# Side-chain swaps in a nanobody against a RelE/ParE family toxin

The target was a type II toxin-antitoxin system RelE/ParE family toxin from Actinospica.

Target sequence: MPRHKDKETDEEQRRTYWIDWKPAAIDAATLLYREDKLGAQLVLTAVYELGDNPRPGNSANLGRGGLRRLLLGYYRVLYKVSEKNATVTVIMVAKAPHPQ

Starting nanobody, numbered sequentially along the chain: QVQLVESGGGLVQPGGRLRLSCAASGFTLFIYLRQWYRQSPGTERELVAAIRVFGGRTDYGDSVKGRFTISRDNAKTTVYLEMNSLKPEDTATYYCSATDPKGSYWGRGTQVTVSS

Modelled complex:
Amino acid sequence: MPRHKDKETDEEQRRTYWIDWKPAAIDAATLLYREDKLGAQLVLTAVYELGDNPRPGNSANLGRGGLRRLLLGYYRVLYKVSEKNATVTVIMVAKAPHPQ
Amino acid sequence: QVQLVESGGGLVQPGGRLRLSCAASGFTLFIYLRQWYRQSPGTERELVAAIRVFGGRTDYGDSVKGRFTISRDNAKTTVYLEMNSLKPEDTATYYCSATDPKGSYWGRGTQVTVSS
Repeated sequence: MPRHKDKETDEEQRRTYWIDWKPAAIDAATLLYREDKLGAQLVLTAVYELGDNPRPGNSANLGRGGLRRLLLGYYRVLYKVSEKNATVTVIMVAKAPHPQ
Repeated sequence: QVQLVESGGGLVQPGGRLRLSCAASGFTLFIYLRQWYRQSPGTERELVAAIRVFGGRTDYGDSVKGRFTISRDNAKTTVYLEMNSLKPEDTATYYCSATDPKGSYWGRGTQVTVSS
């Protein structure tokens, strides 16, 4: 298992995070896909972008343990960031009646 | 379940070009990584190219950098491998793969033969 000799170039290199899913979040996204295919695709695209930027401008810190909420129009994604494990864990996906 | 079907392989002369396609079908919602691998008889399967489903970030095996390009058509869930400046050592069975949180899925492969 060779190690890279060429490391990330400087402090501007962003770390990459694994995307993990709680079973309830998988179920919610699957149901969303069956009812709102384009919305589910939008949500999944945004979720996987968290792998390169886990704290985008449309995400709010919920104050405890790396817990955050991603806001996408009518969609909400509850997730957690672990810096120790370089992992974003998707906890919940929901569609709300209003953008908030 | 995800099914992958490779196409576009064939016989080509050195210096030639081929475009491989990998069509994905089934439940692809959670697929986040698409890859091409190759294997010649008596060798281990090696990574050729990879593309992340979002962001489009790519990665290549050292032996193909600058000659091969992986790309993706989101509308058709198809991944391509453009192979240029082909060499006899590129002769192999080429496999595509797709990865979701549960694991990886593989196609049956398409043969590429580079010979005079």

All structures and effects on binding were computational predictions, and none was measured.

## Phe54Tyr

Binder Phe54, in CDR2, rested against target Thr45 and Tyr48. The Phe54Tyr candidate, built from the starting design, was predicted to bind about equally well and was not kept. The tyrosine retained both contacts and reached target Leu44, but the binder shifted, separating its Leu29 from target Ala40 and its Phe30 from target Leu44. The gain and losses may have cancelled out.

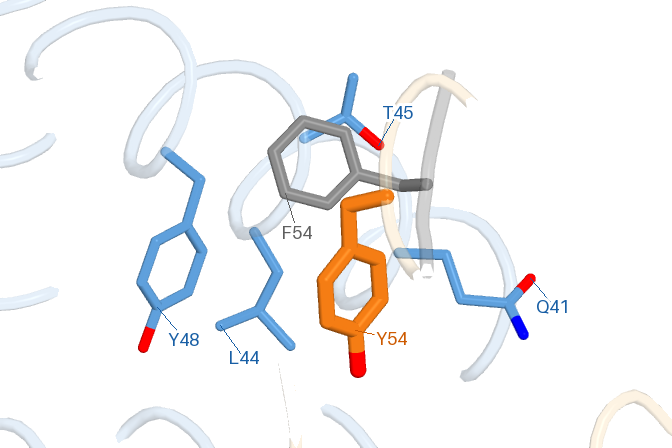
Phe54Tyr with the old binder laid onto the new pose, showing the old side chain in gray, the new one in orange, and target Gln41, Leu44, Thr45 and Tyr48 in blue. Dashes in these pictures mark polar contacts in a single prediction; the description keeps to bonds found in a majority of the models.

## Leu29Arg

Binder Leu29, in CDR1, touched target Tyr33, Ala40 and Leu44. The Leu29Arg swap reduced predicted affinity and was dropped. The candidate could not be placed reliably on the target. A charged side chain probably suited this largely nonpolar patch less well than leucine.

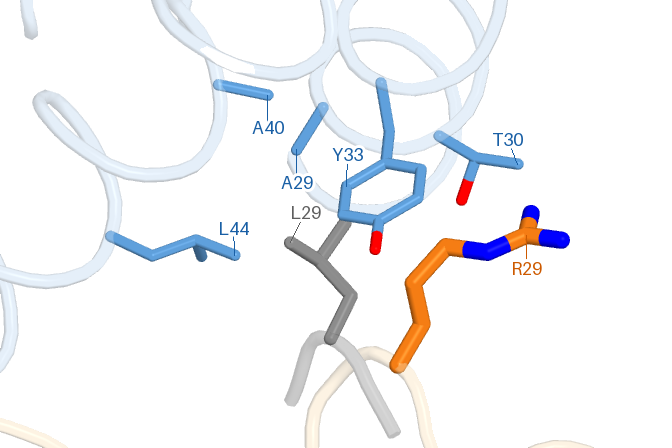
Leu29Arg, with target Ala29, Thr30, Tyr33, Ala40 and Leu44.

## Arg52Asp

Binder Arg52, in CDR2, formed a salt bridge with target Asp52. Arg52Asp amounted to a setback for predicted binding, so arginine stayed. The resulting binding geometry was uncertain, but reversing the charge would be expected to remove the attraction and might repel the target aspartate.

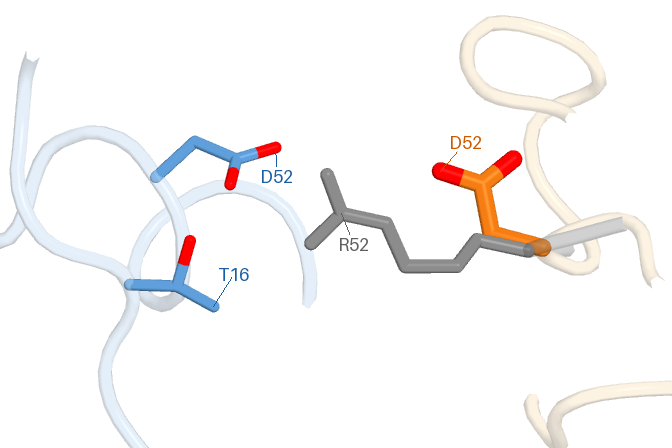
Arg52Asp laid onto the earlier design's pose, with target Thr16 and Asp52.

## Phe30Asn

Binder Phe30, in CDR1, sat among target Trp21, Ile26, Ala29 and Leu44. Relative to the starting design, Phe30Asn was predicted to be detrimental and was discarded. No dependable model of the complex emerged. A small, polar amide was probably a poor replacement for a ring covering these hydrophobic residues.

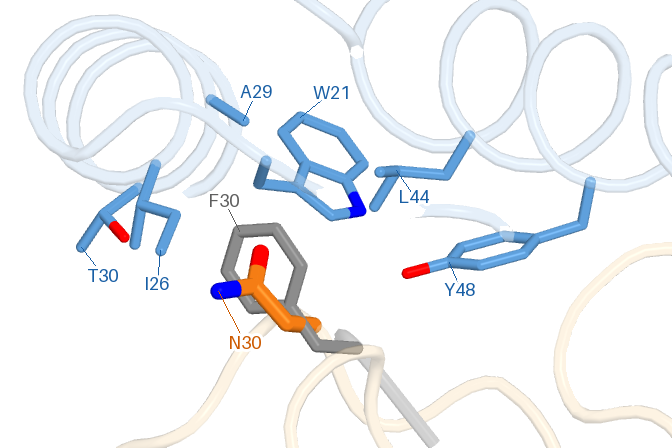
Phe30Asn, with target Trp21, Ile26, Ala29, Thr30, Leu44 and Tyr48.

## Phe30Leu

The next candidate, Phe30Leu, replaced the ring in that same hydrophobic cluster with a branched aliphatic side chain. It hurt predicted binding and was not retained. Its placement was also uncertain. The outcome suggested that hydrophobicity alone was insufficient, and that the size or flat face of phenylalanine mattered.

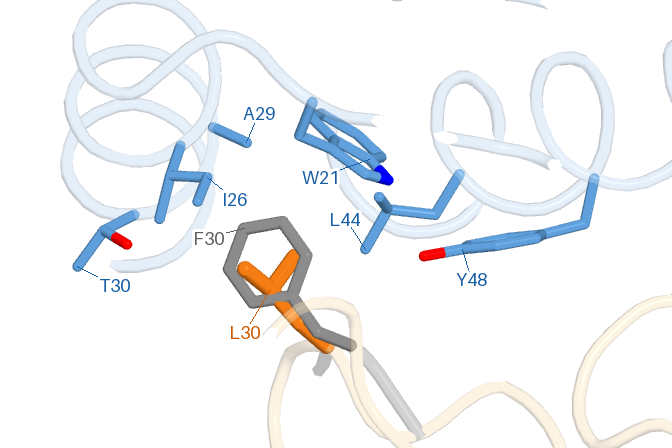
Phe30Leu, with target Trp21, Ile26, Ala29, Thr30, Leu44 and Tyr48.

## Leu29Lys

Leu29Lys changed the binder leucine that lay against target Tyr33, Ala40 and Leu44. The modelled hold on the target became looser, and leucine stayed. No contacts could be assigned with confidence. As with arginine, the likely difficulty was a positive charge facing a nonpolar surface.

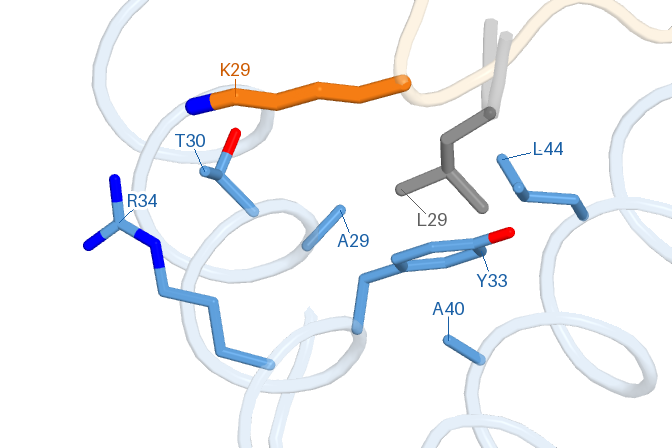
Leu29Lys, with target Ala29, Thr30, Tyr33, Arg34, Ala40 and Leu44.

## Phe54Met

The Phe54Met candidate was built from the starting design by replacing the ring beside target Thr45 and Tyr48. It was predicted to be the weaker binder and was set aside. Its position on the target was unresolved. Since tyrosine had been tolerated here, the site seemed to prefer a rigid aromatic ring to a flexible thioether.

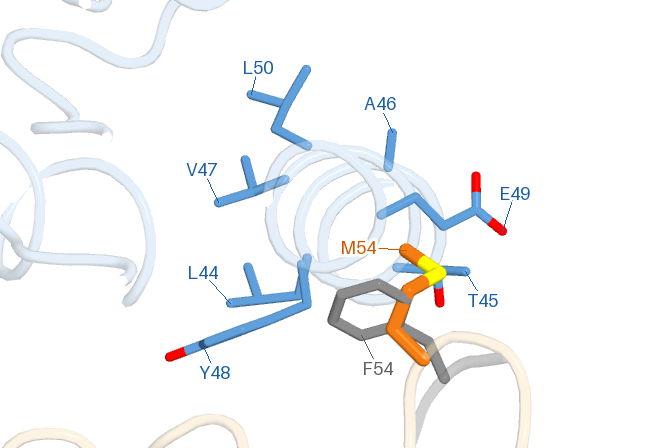
Phe54Met laid onto the earlier design's pose, with target Leu44, Thr45, Ala46, Val47, Tyr48, Glu49 and Leu50.

## Thr99Arg

Binder Thr99, in CDR3, had no consistent contact with the target. The Thr99Arg swap enhanced predicted affinity, and this candidate became the best design so far. The arginine found no lasting partner on the target either, so direct contacts did not explain the gain.

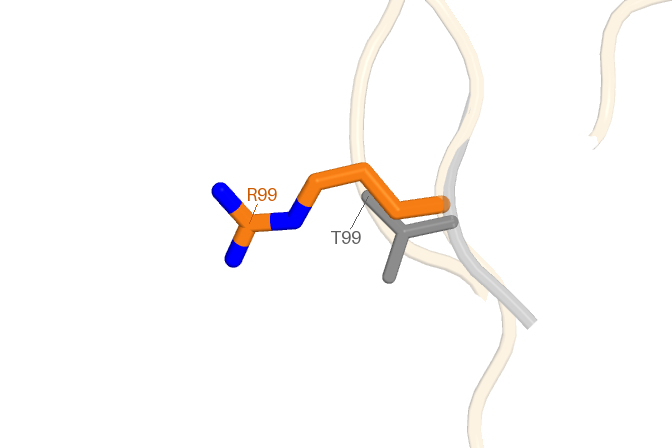
Thr99Arg, with no target residue close enough to be drawn.

## Phe30Tyr

In the design carrying Arg99, Phe30Tyr added a hydroxyl to the binder ring that lay among target Trp21, Ile26, Ala29 and Leu44. The predicted result was a large setback, and phenylalanine was kept. The complex could not be modelled reliably. The cluster may have offered the hydroxyl neither room nor a hydrogen-bond partner. Together with the asparagine and leucine candidates, this suggested a site sensitive to both shape and polarity.

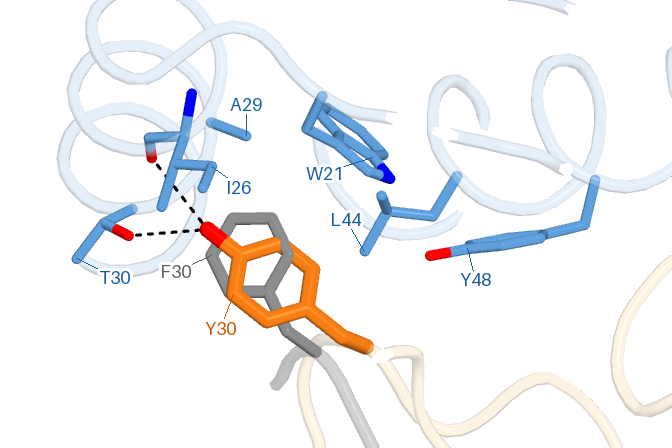
Phe30Tyr, with target Trp21, Ile26, Ala29, Thr30, Leu44 and Tyr48.

## Phe54Tyr with Arg99 in place

Phe54Tyr was next made in the design carrying Arg99, where binder Phe54 touched target Leu44, Thr45 and Tyr48. The swap was predicted to be strongly beneficial and was carried forward. Tyrosine kept the same partners, while binder Leu29 gained a contact with target Gln41.

The added hydroxyl had no identified hydrogen bond to the target, and the contacts hardly accounted for the size of the gain. Because this swap had been neutral in the starting design, its benefit appeared to depend on binder Arg99.

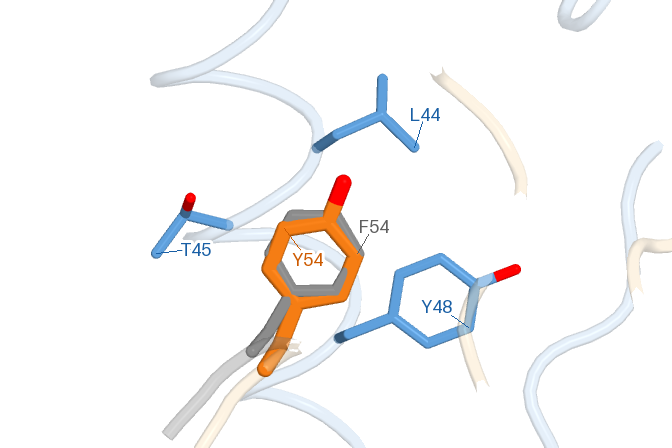
Phe54Tyr, with target Leu44, Thr45 and Tyr48.

## Phe27Leu

Binder Phe27, in CDR1, leaned on Thr30 and Tyr33 in a target helix. Phe27Leu hurt predicted binding severely and was dropped. The leucine held no stable contact with the target, and the binder moved so that its Phe30 left target Trp21 and met target Thr30. The smaller side chain probably lacked the reach of the ring, which may also have helped keep the loop seated.

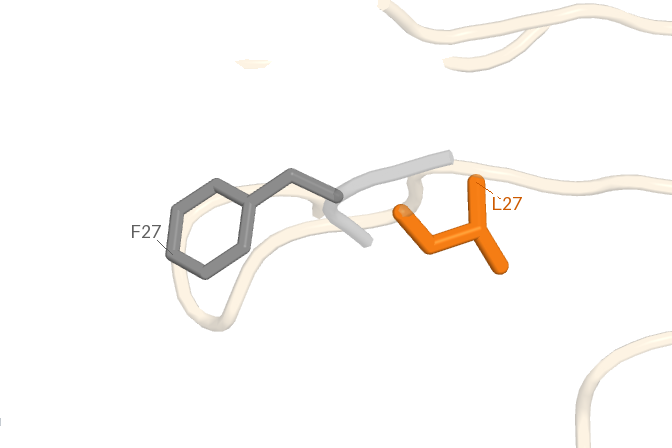
Phe27Leu with the old binder laid onto the new pose, and no target residue close enough to be drawn.

## Tyr32Asn

Binder Tyr32, in CDR1, lay against target Tyr48. With Tyr32Asn, the modelled hold on the target became tighter, and the swap joined Thr99Arg and Phe54Tyr in the best design so far. Asparagine still touched target Tyr48, but the binder settled differently. The backbone of its Phe30 gained a hydrogen bond to target Tyr48 and its Pro101 reached target Ile26, while its Leu29 parted from target Ala40 and Gln41. Removing a bulky ring may have let the loop backbone approach the target tyrosine.

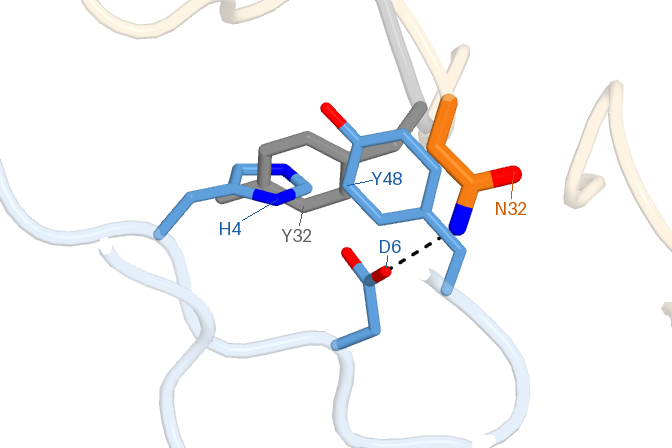
Tyr32Asn with the old binder laid onto the new pose, showing target His4, Asp6 and Tyr48.

## Gly55Thr

Binder Gly55, in CDR2, had no regular partner on the target. The Gly55Thr candidate, built from the best design so far, was predicted to be the stronger binder and took its place. Threonine rested against target Glu49, and the binder shifted, breaking the salt bridge between its Arg52 and target Asp52. The added surface, perhaps along with a stiffer loop, appeared to outweigh that loss.

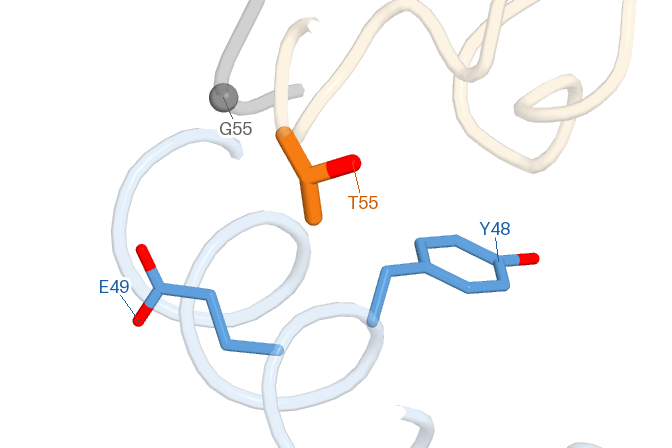
Gly55Thr, with target Tyr48 and Glu49.

## Phe30Ser

Binder Phe30 now combined its contacts with target Trp21, Ile26, Ala29 and Leu44 with the backbone hydrogen bond to target Tyr48. The Phe30Ser swap greatly reduced predicted affinity and was discarded. Serine only grazed target Trp21, Ile26 and Tyr48, and the binder moved. Binder Phe27, Tyr54 and Pro101 lost target Tyr33, Thr45 and Trp21, respectively.

Binder Leu29 gained a contact with target Ala29 and a backbone hydrogen bond to target Tyr48, which binder Thr55 also reached. These additions apparently could not make up for leaving the hydrophobic cluster without its ring.

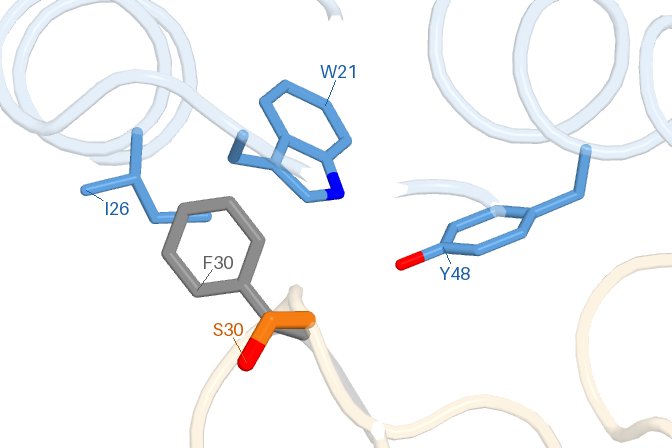
Phe30Ser with the old binder laid onto the new pose, showing target Trp21, Ile26 and Tyr48.

## Leu29Asn

In the best design so far, binder Leu29 touched target Tyr33 and Leu44. Leu29Asn was a major setback for predicted binding and was not kept. Asparagine retained only target Tyr33, which binder Phe27 no longer reached. Elsewhere, binder Arg99 met target Trp18, and binder Arg57 came near the like-charged target Arg14. Lost hydrophobic packing was the likely cause, in keeping with the arginine and lysine candidates, and charge repulsion may have added to it.

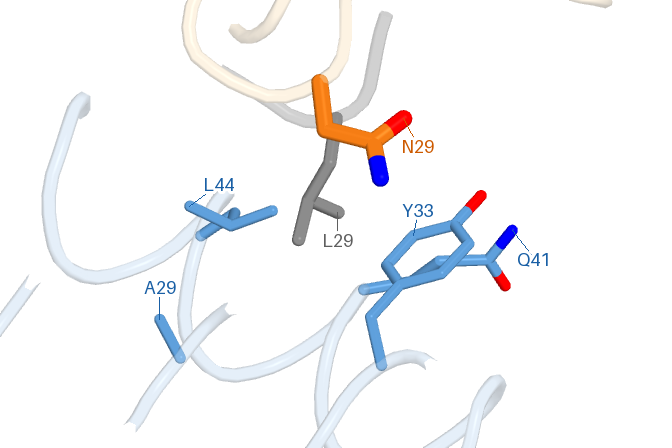
Leu29Asn, with target Ala29, Tyr33, Gln41 and Leu44.

## Pro101Glu

Binder Pro101, in CDR3, sat against target Trp21 and Ile26. Relative to the best design so far, Pro101Glu was predicted to be detrimental, so proline stayed. Glutamate kept target Ile26 but lost target Trp21. A flexible, charged side chain probably matched the tryptophan less well than the compact, nonpolar proline ring.

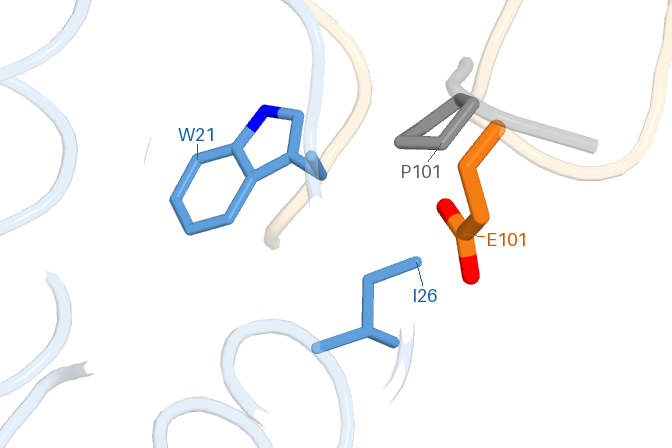
Pro101Glu, with target Trp21 and Ile26.

## The final design

The best design overall carried Tyr32Asn, Phe54Tyr, Gly55Thr and Thr99Arg. It was predicted to bind far better than the starting nanobody, and its interface was modelled with confidence.

Final sequence: QVQLVESGGGLVQPGGRLRLSCAASGFTLFINLRQWYRQSPGTERELVAAIRVYTGRTDYGDSVKGRFTISRDNAKTTVYLEMNSLKPEDTATYYCSARDPKGSYWGRGTQVTVSS

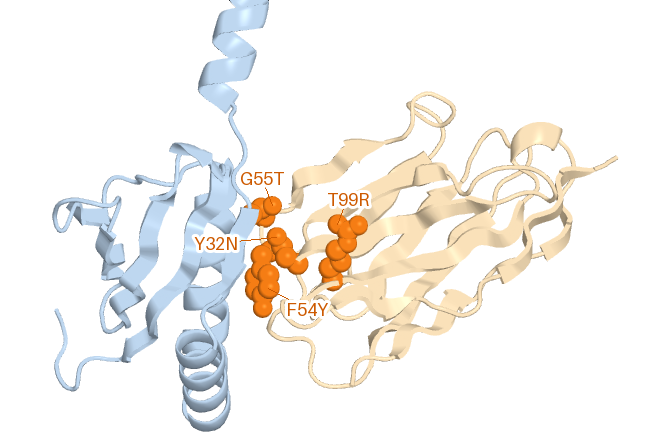
The whole final complex, with the target in pale blue, the binder in pale orange, and the side chains that differ from the start as orange spheres.

## What the predictions favored

The predictions favored a hydrophobic CDR1 laid against the target's helices. Binder position 30 called for phenylalanine among target Trp21, Ile26, Ala29 and Leu44, where asparagine, leucine, tyrosine and serine all fared worse. Position 27 preferred phenylalanine to leucine beside target Thr30 and Tyr33. Position 29 preferred leucine to charged or polar side chains against target Tyr33 and Leu44. In CDR3, proline at 101 covered target Trp21 and Ile26, and arginine at 99 helped for reasons the contacts did not reveal.

Around target Tyr48, the favored binder residues were a compact asparagine at 32, an aromatic ring at 54 (tyrosine, once Arg99 was present), and threonine at 55 against target Glu49. Binder Arg57 added a hydrogen bond to target Thr16, although no swap tested it. The salt bridge from binder Arg52 was absent from the final design, but aspartate at that position had been unfavorable in the starting one. Above all, the predictions argued against removing the rings at binder positions 27, 30 and 54, and against placing charged or polar groups at 29, 30 or 101.